The target was a recombinase family protein from Vagococcus, or possibly one domain of it.

Target sequence: MGKKILGYVQQEANKKEMMGKSDFLFKPTKGLSKIANLQEFAAKSDEFILLTHSLDDLNLQLIQFFPILEALKDRDHVIRFVEQGLAEPLPHEVYFEILVELASSEKRTMQRRYEKSKIQAQAKGKTFGRPVIDERTIKQIQSLYMVERRSIREISQKCEVSVGTVHKYIKEVR

Starting minibinder, 65 residues: QRRAFTEADEDELLRIFAAEFDDEDELEPYAPLAPKFVRRNPDLPRAVAETILQLLRQFFGSSSQ

Computed backbone of the complex, before any changes:
């Protein structure tokens, strides 16, 4: 007898399809963040085949997803997706491995961009004026907070943005 | 009409990946993904390459396409 399928769905629009394709739906714990609930869902991988709808349904940045993906990979488990995208469906294990590699590459890219920016600032001195924050800097702020567990003050100094800016963007991932 | 996925096809896909990004530092950590997964999945070379490209565009690419 094979494992039952436990489904995780975020968006109401996808709930009916997920109910049809899962034996049970995961019930989020009230008061936990989206990431904490997804971590609890992933912890069920010993008992269940884990199924989600799509990356769009989860609505996560890849760096937020990486610790969950890594923990599953370390246990030789996967999360399956109902919808993988526009291309032909891949075997679930192949799609999962691609996501793990993409997330690992993004973590490394963020580290490299931080080091490059630090070297340039040291060589030229600090630029004047308030910089326009871009999406990659926002991702770096969130990574330093969520993945590396840096303080708001450390993040402010590393990313060369105000403490208020750091606080603004870490609220999106809590 | 199917044909075998060659090293020339792989090089072309890598060149297309390079065109999706603004600079080499942005591409460097992702450049080996397509050939790595194509080699691991020789029965599905185009599906793997297209999925990787789609995911890269979704998460990291510019919105100007």
């Amino acid at each position: 007898m094979g494992k039952k399928i436990l489904g995780y769905v975020q968006q109401e629009a996808n709930k009916k399809e997920m109910m049809g394709k899962s034996d049970f739906l995961f019930k989020p714990t009230k008061g936990l963040s989206k990431i904490a609930n997804l971590q609890e869902f992933a912890a069920k991988s010993d008992e269940f085949i884990l199924l989600t709808h799509s990356l769009d349904d989860l609505n996560l940045q890849l760096i937020q997803f990486f610790p969950i993906l890594e923990a599953l990979k370390d246990r030789d488990h996967v999360i399956r997706f109902v919808e993988q995208g526009l291309a032909e469906p891949l075997p679930h294990e192949v799609y999962f491995e691609i996501l793990v590699e993409l997330a690992s590459s993004e973590k490394r890219t963020m580290q490299r961009r931080y080091e490059k920016s630090k070297i340039q600032a040291q060589a030229k001195g600090k630029t004047f004026g308030r910089p326009v924050i871009d999406e990659r800097t926002i991702k770096q702020i969130q990574s330093l907070y969520m993945v590396e567990r840096r303080s708001i003050r450390e993040i402010s100094q590393k990313c060369e943005v105000s403490v208020g800016t750091v606080h603004k963007y870490i609220k999106e991932v809590r | 009409q199917r044909r075998a996925f060659t090293e020339a096809d792989e090089d072309e896909l890598l060149r297309i990946f390079a065109a999706e990004f603004d600079d080499e530092d942005e591409l460097e950590p992702y450049a080996p993904l397509a050939p790595k997964f194509v080699r691991r999945n020789p029965d599905l070379p185009r599906a793997v390459a297209e999925t990787i490209l789609q995911l890269l565009r979704q998460f990291f690419g510019s919105s100007s396409q």

The starting site was a largely helical surface, where the target's Tyr95, Ile98, Leu99 and Leu102 formed a hydrophobic patch near Glu101 and Glu106. The binder met it with its second and third helices. All structures and binding changes described here were computed, not observed.

## Variant 1

With Asp25 to Glu, Tyr30 to Lys and Leu55 to Ala, the binder was predicted to hold the target far less firmly. No reliable pose emerged. Binder Tyr30 had covered target Leu102, Ser105 and Glu106, while binder Leu55 had met Tyr95, Leu99 and Leu102. Losing their bulk probably mattered more than lengthening the peripheral Asp25.

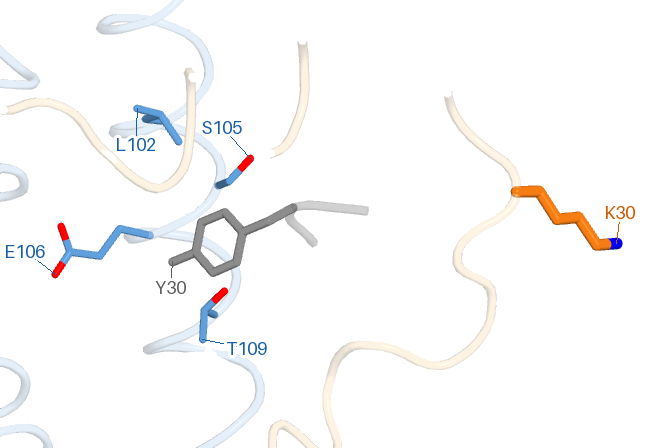
Tyr30 to Lys on the earlier pose, near target Leu102, Ser105 and Glu106, with the old side chain gray, the new orange and target residues blue. Each close-up shows one of several predicted models, with close polar atoms joined by dashes; the description keeps to bonds found in a majority of the models.

## Variant 2

For Arg40 to Phe, Leu55 to Ile and Phe59 to Tyr, the prediction was a large loss of affinity. The pose was uncertain. Binder Phe59 had rested on target Leu55 and Leu62, where a hydroxyl might be unwelcome, but no edit could be singled out.

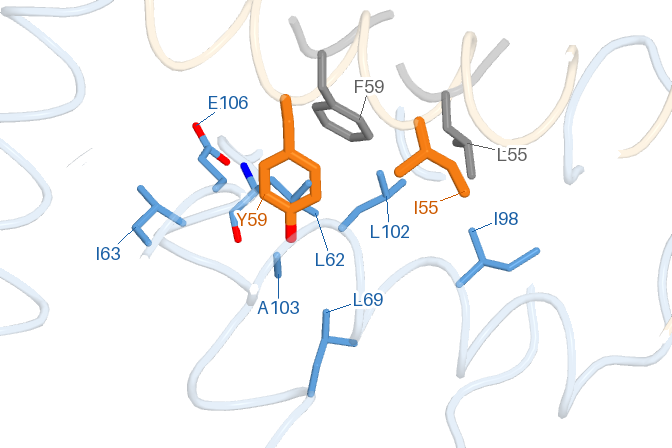
Phe59 to Tyr and Leu55 to Ile on the earlier pose, near target Leu62, Ile98 and Leu102.

## Variant 3

With Asn41 to Phe, the modelled interaction lost strength against the current lead. The binder's loop asparagine had touched target Val94. A large ring may have suited that loop poorly, though no dependable pose was available to show it.

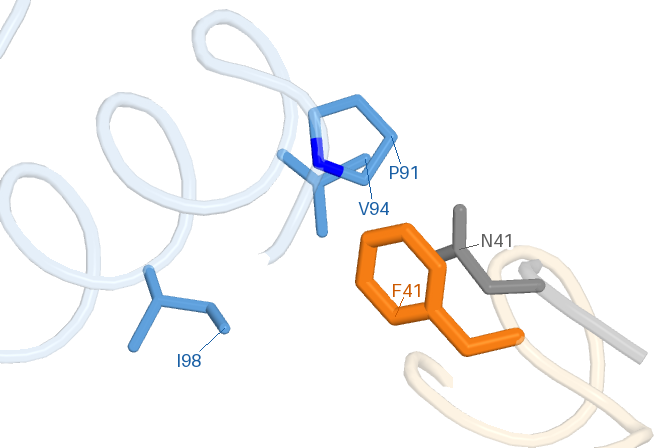
Asn41 to Phe on the earlier pose, near target Pro91, Val94 and Ile98.

## Variant 4

In the variant combining Ala18 to Phe, Ala47 to Leu and Ser64 to Arg, predicted recognition was far better. The pose shifted, and the binder's first helix engaged a second patch. Phe18 packed against target Val163, Gly164 and His167, Glu7 reached Ser151, and Glu10 formed a salt bridge with Arg153. Binder Leu47 kept target Glu88 and added Leu90, while Arg64 found no steady partner. The broader interface plausibly explained the gain, and this became the current lead.

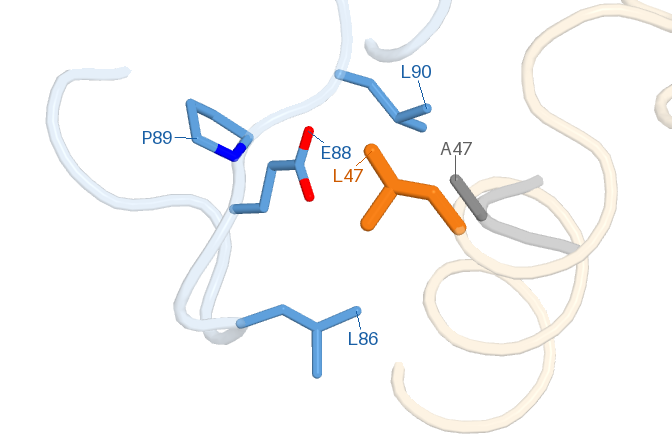
Ala47 to Leu beside target Glu88 and Leu90, with the old binder laid onto the new pose.

## Variant 5

With Phe18 to Ala, Leu33 to Ile and Leu47 to Gly, computed binding worsened sharply. Binder Ala18 left the second patch, Glu7 and Glu10 lost their partners, and Gly47 only grazed target Leu90. Ile33 still met target Glu101 and Leu102.

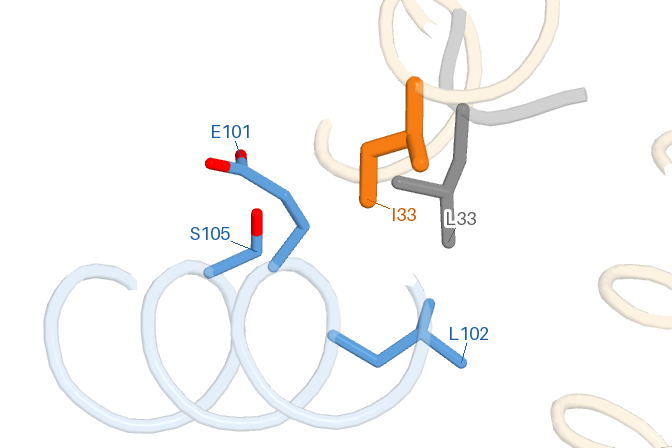
Leu33 to Ile near target Glu101, Leu102 and Ser105.

## Variant 6

When Leu33 to Ile was introduced alone, the prediction was severe impairment. The residue still touched target Glu101 and Leu102, so the contacts did not explain the loss. Isoleucine branches closer to the backbone than leucine, which may have disturbed the helix or its fit.

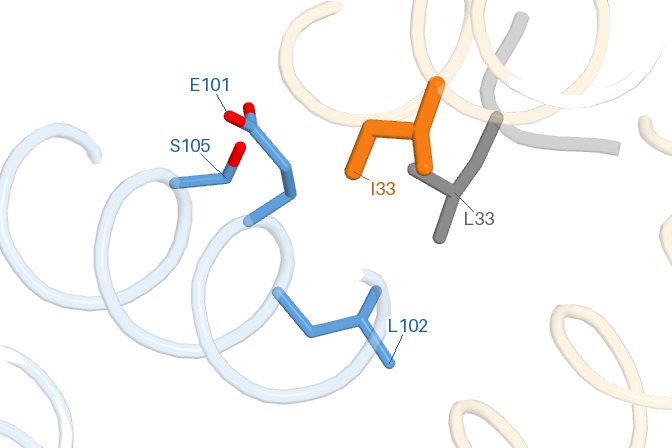
Leu33 to Ile beside target Glu101, Leu102 and Ser105.

## Variant 7

With Leu14 to Tyr, Asn41 to Tyr and Phe60 to Asn, the binder was expected to grip much less firmly. It had no trustworthy pose. Binder Leu14 had packed against target Ile152, and Phe60 against Leu102 and Glu106. Crowding at one spot and lost hydrophobic surface at the other were both possible.

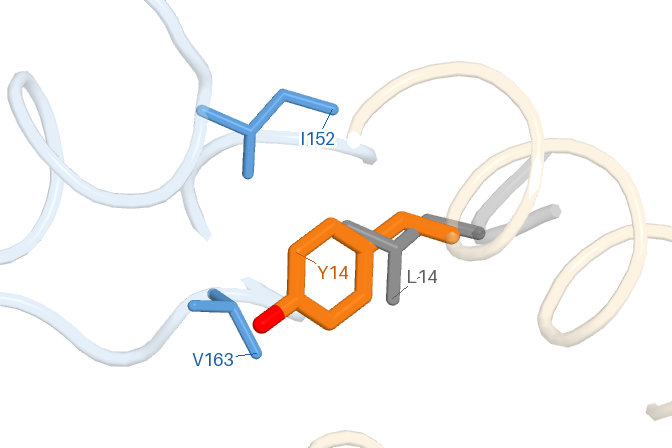
Leu14 to Tyr near target Ile152 and Val163.

## Variant 8

For Glu7 to Asp, Leu27 to Phe and Gln58 to Phe, the prediction was a gain of affinity. Binder Asp7 added a salt bridge to target Arg153, though it remained near the like-charged Glu154. Phe58 traded a hydrogen bond to target Asp56 for packing against Asp56 and Leu55, while Phe27 made no lasting contact. Binder Glu24 also engaged target Gly164, His167 and Lys171. The credit could not be divided, and all three edits entered the current lead.

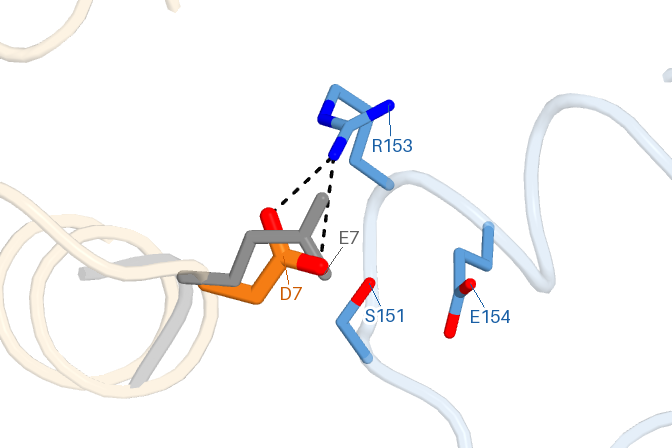
Glu7 to Asp near target Ser151, Arg153 and Glu154.

## Variant 9

With Glu24 to Asp, Arg39 to Glu and Phe59 to Val, the modelled interaction lost much of the current lead's strength. The shorter binder Asp24 gave up the hydrogen bond to target His167 and the salt bridge to Lys171. Val59 kept only target Leu62, losing Leu55 and Leu102. These losses apparently outweighed any relief from removing Arg39's positive charge near target Arg153.

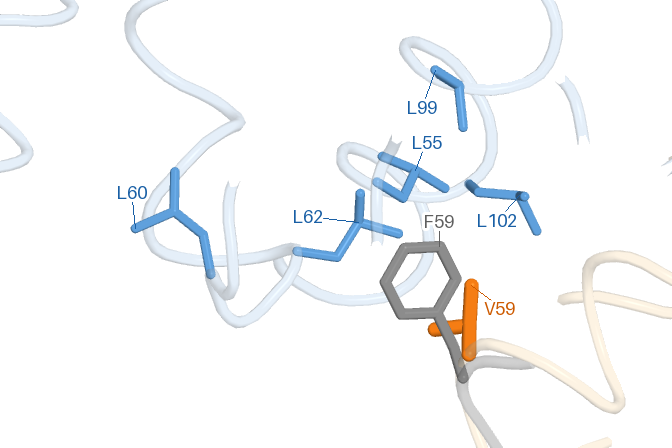
Phe59 to Val near target Leu55, Leu62 and Leu102.

## Variant 10

With Leu33 to Ile, now made in the newer lead, predicted recognition was far poorer. Binder Ile33 kept target Glu101 but lost Leu102, as did the nearby Tyr30. Large losses in both backgrounds suggested that side-chain shape mattered here beyond hydrophobicity.

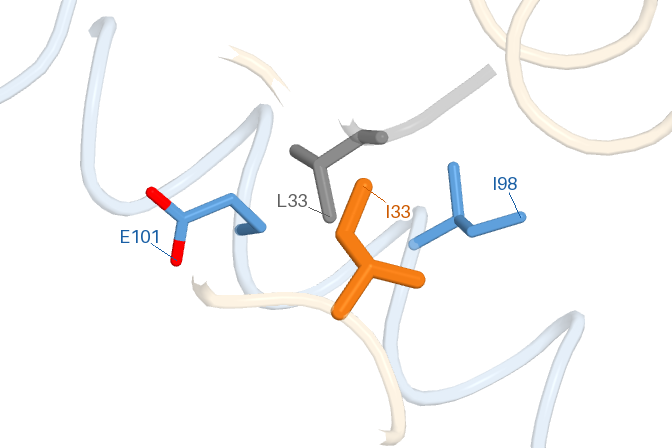
Leu33 to Ile near target Ile98 and Glu101, with the old binder laid onto the new pose.

## Variant 11

With Phe59 to Leu, computed binding worsened. Leucine retained target Leu62 and Leu102 and gained Glu106, but lost target Leu55, while binder Phe60 lost Glu106. The aromatic ring probably spanned this cluster of leucines better.

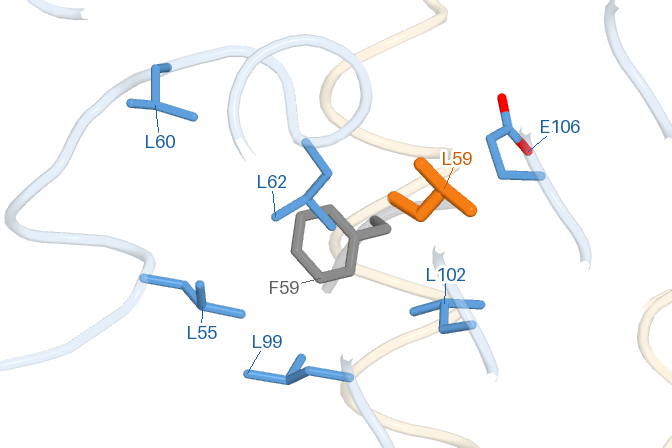
Phe59 to Leu among target Leu55, Leu62, Leu102 and Glu106.

## Variant 12

When Phe18 to Ala, Phe27 to Leu and Phe59 to Leu were combined, the prediction was heavy impairment. The binder could not be placed reliably. The edit at 59 had already been costly alone, and removing Phe18 from target Gly164 and His167 likely compounded it.

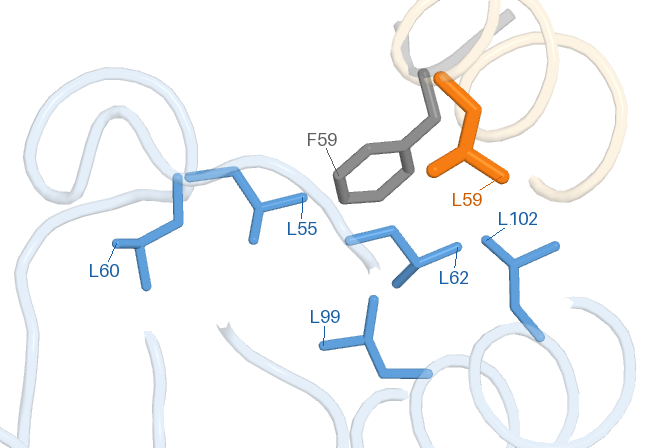
Phe59 to Leu on the earlier pose, near target Leu55, Leu62 and Leu102.

## Variant 13

With Asp11 to Pro, Phe18 to Asp and Leu55 to Asn, the predicted hold was far weaker. No convincing pose remained. Binder Asp11 had hydrogen-bonded to the backbone of target Ile152, and proline both removes that acceptor and tends to break helices. The other edits put polar groups where hydrophobic ones had packed, so any could have contributed.

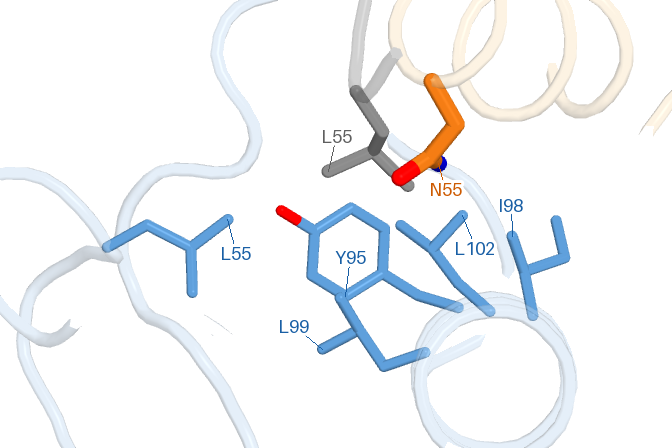
Leu55 to Asn on the earlier pose, near target Tyr95, Ile98 and Leu99.

## Variant 14

For Ala31 to Lys, the prediction was a loss of affinity. Binder Ala31 had just brushed target Val163, and lysine found no stable partner. Binder Asp7 also lost target Ser151 and Arg153, suggesting that the long, charged side chain unsettled the second patch.

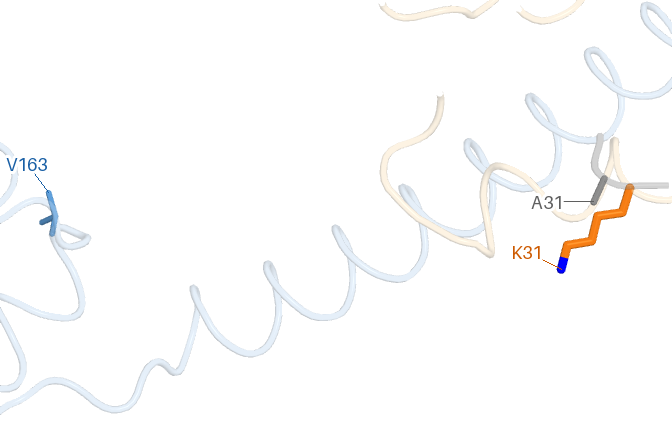
Ala31 to Lys near target Val163.

## Variant 15

With Phe18 to His, the modelled interaction fell far below the current lead in strength. Binder His18 did not maintain the packing on target Gly164 and His167, and Asp7 again lost its partners. A smaller, more polar ring seemed unable to anchor the first helix.

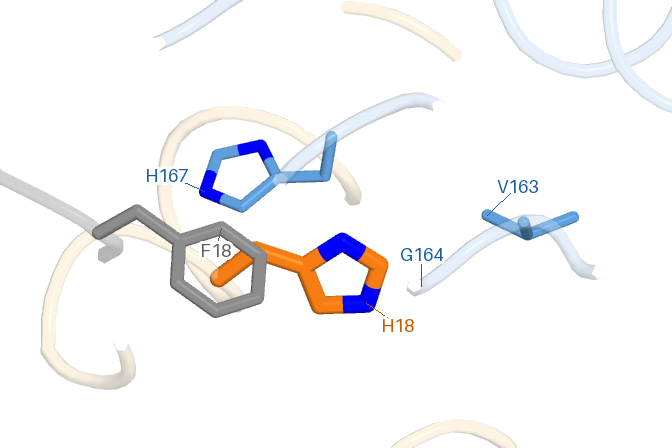
Phe18 to His near target Val163, Gly164 and His167.

## Variant 16

In the Ser62 to Arg variant, predicted recognition was better. Neither residue, in the binder's tail, touched the target consistently, so the contacts left the gain unexplained. The edit joined the current lead.

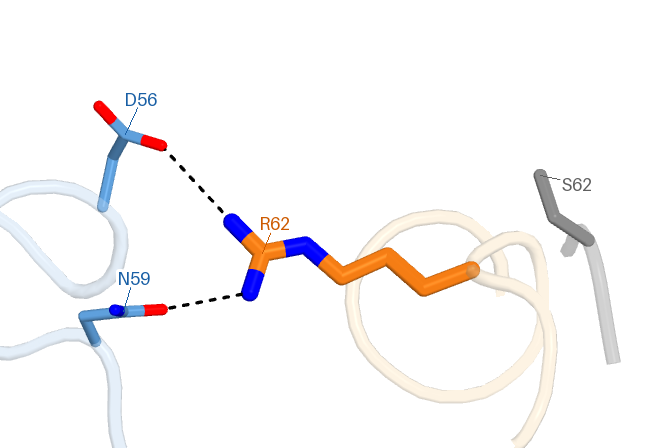
Ser62 to Arg near target Asp56 and Asn59.

## Variant 17

With Glu10 to Asp, Glu26 to Asp and Glu28 to Gln, computed binding worsened. Binder Asp10 kept the salt bridge to target Arg153, although Asp7 lost its own, and Asp26 formed one with Arg113. Gln28, however, gave up Glu28's hydrogen bonds to the backbone of target Val163 and Gly164. A carboxylate accepts such bonds more strongly than an amide, making this a plausible cause.

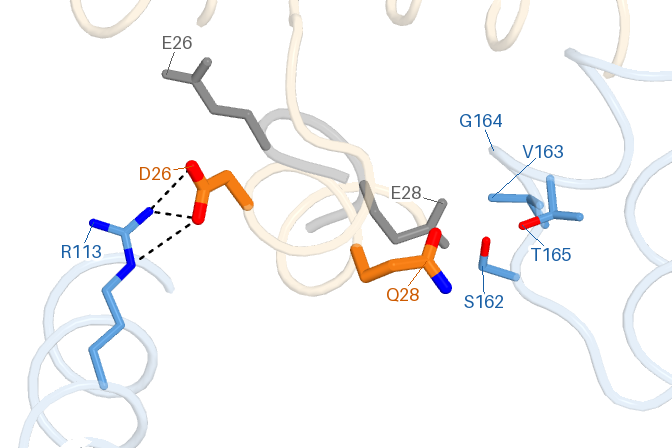
Glu28 to Gln and Glu26 to Asp near target Arg113, Ser162, Val163 and Gly164.

## The final design

Variant 16 was the best overall, with a confidently modelled interface and far better predicted binding than the start. It carried Glu7 to Asp, Ala18 to Phe, Leu27 to Phe, Ala47 to Leu, Gln58 to Phe, Ser62 to Arg and Ser64 to Arg.

Final sequence: QRRAFTDADEDELLRIFFAEFDDEDEFEPYAPLAPKFVRRNPDLPRLVAETILQLLRFFFGRSRQ

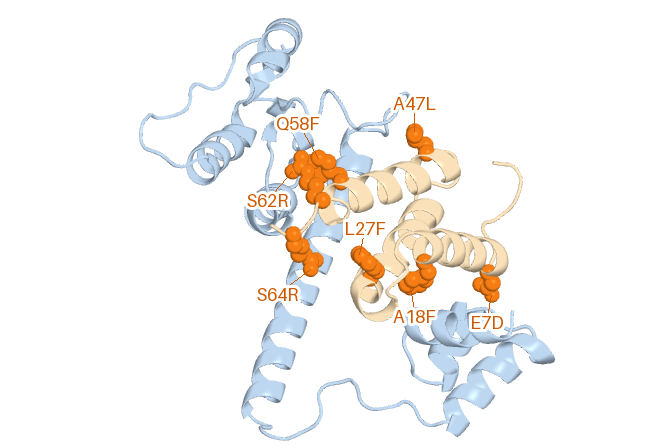
The final complex, with the target pale blue, the binder pale orange and side chains changed from the start as orange spheres.

The predictions favored a binder spanning both patches. On the hydrophobic one, they preferred Leu33 against target Leu102 and Phe59 against target Leu55, Leu62 and Leu102. Binder Tyr30, Leu47, Leu55, Phe58 and Phe60 supplied further bulky packing, though none was tested alone.

On the second patch, they favored Phe18 against target Gly164 and His167, with Leu14 on Ile152 and acidic residues around them. Binder Asp7 and Glu10 paired with target Arg153, Glu24 reached Lys171, and Asp11 and Glu28 bonded to the target backbone. Support for these acids came from contacts and combined edits only.

The predictions argued against isoleucine at binder position 33, smaller side chains at 18 or 59, lysine at 31 and an aromatic ring at 41. Even conservative replacements at the packing positions could carry a large predicted cost.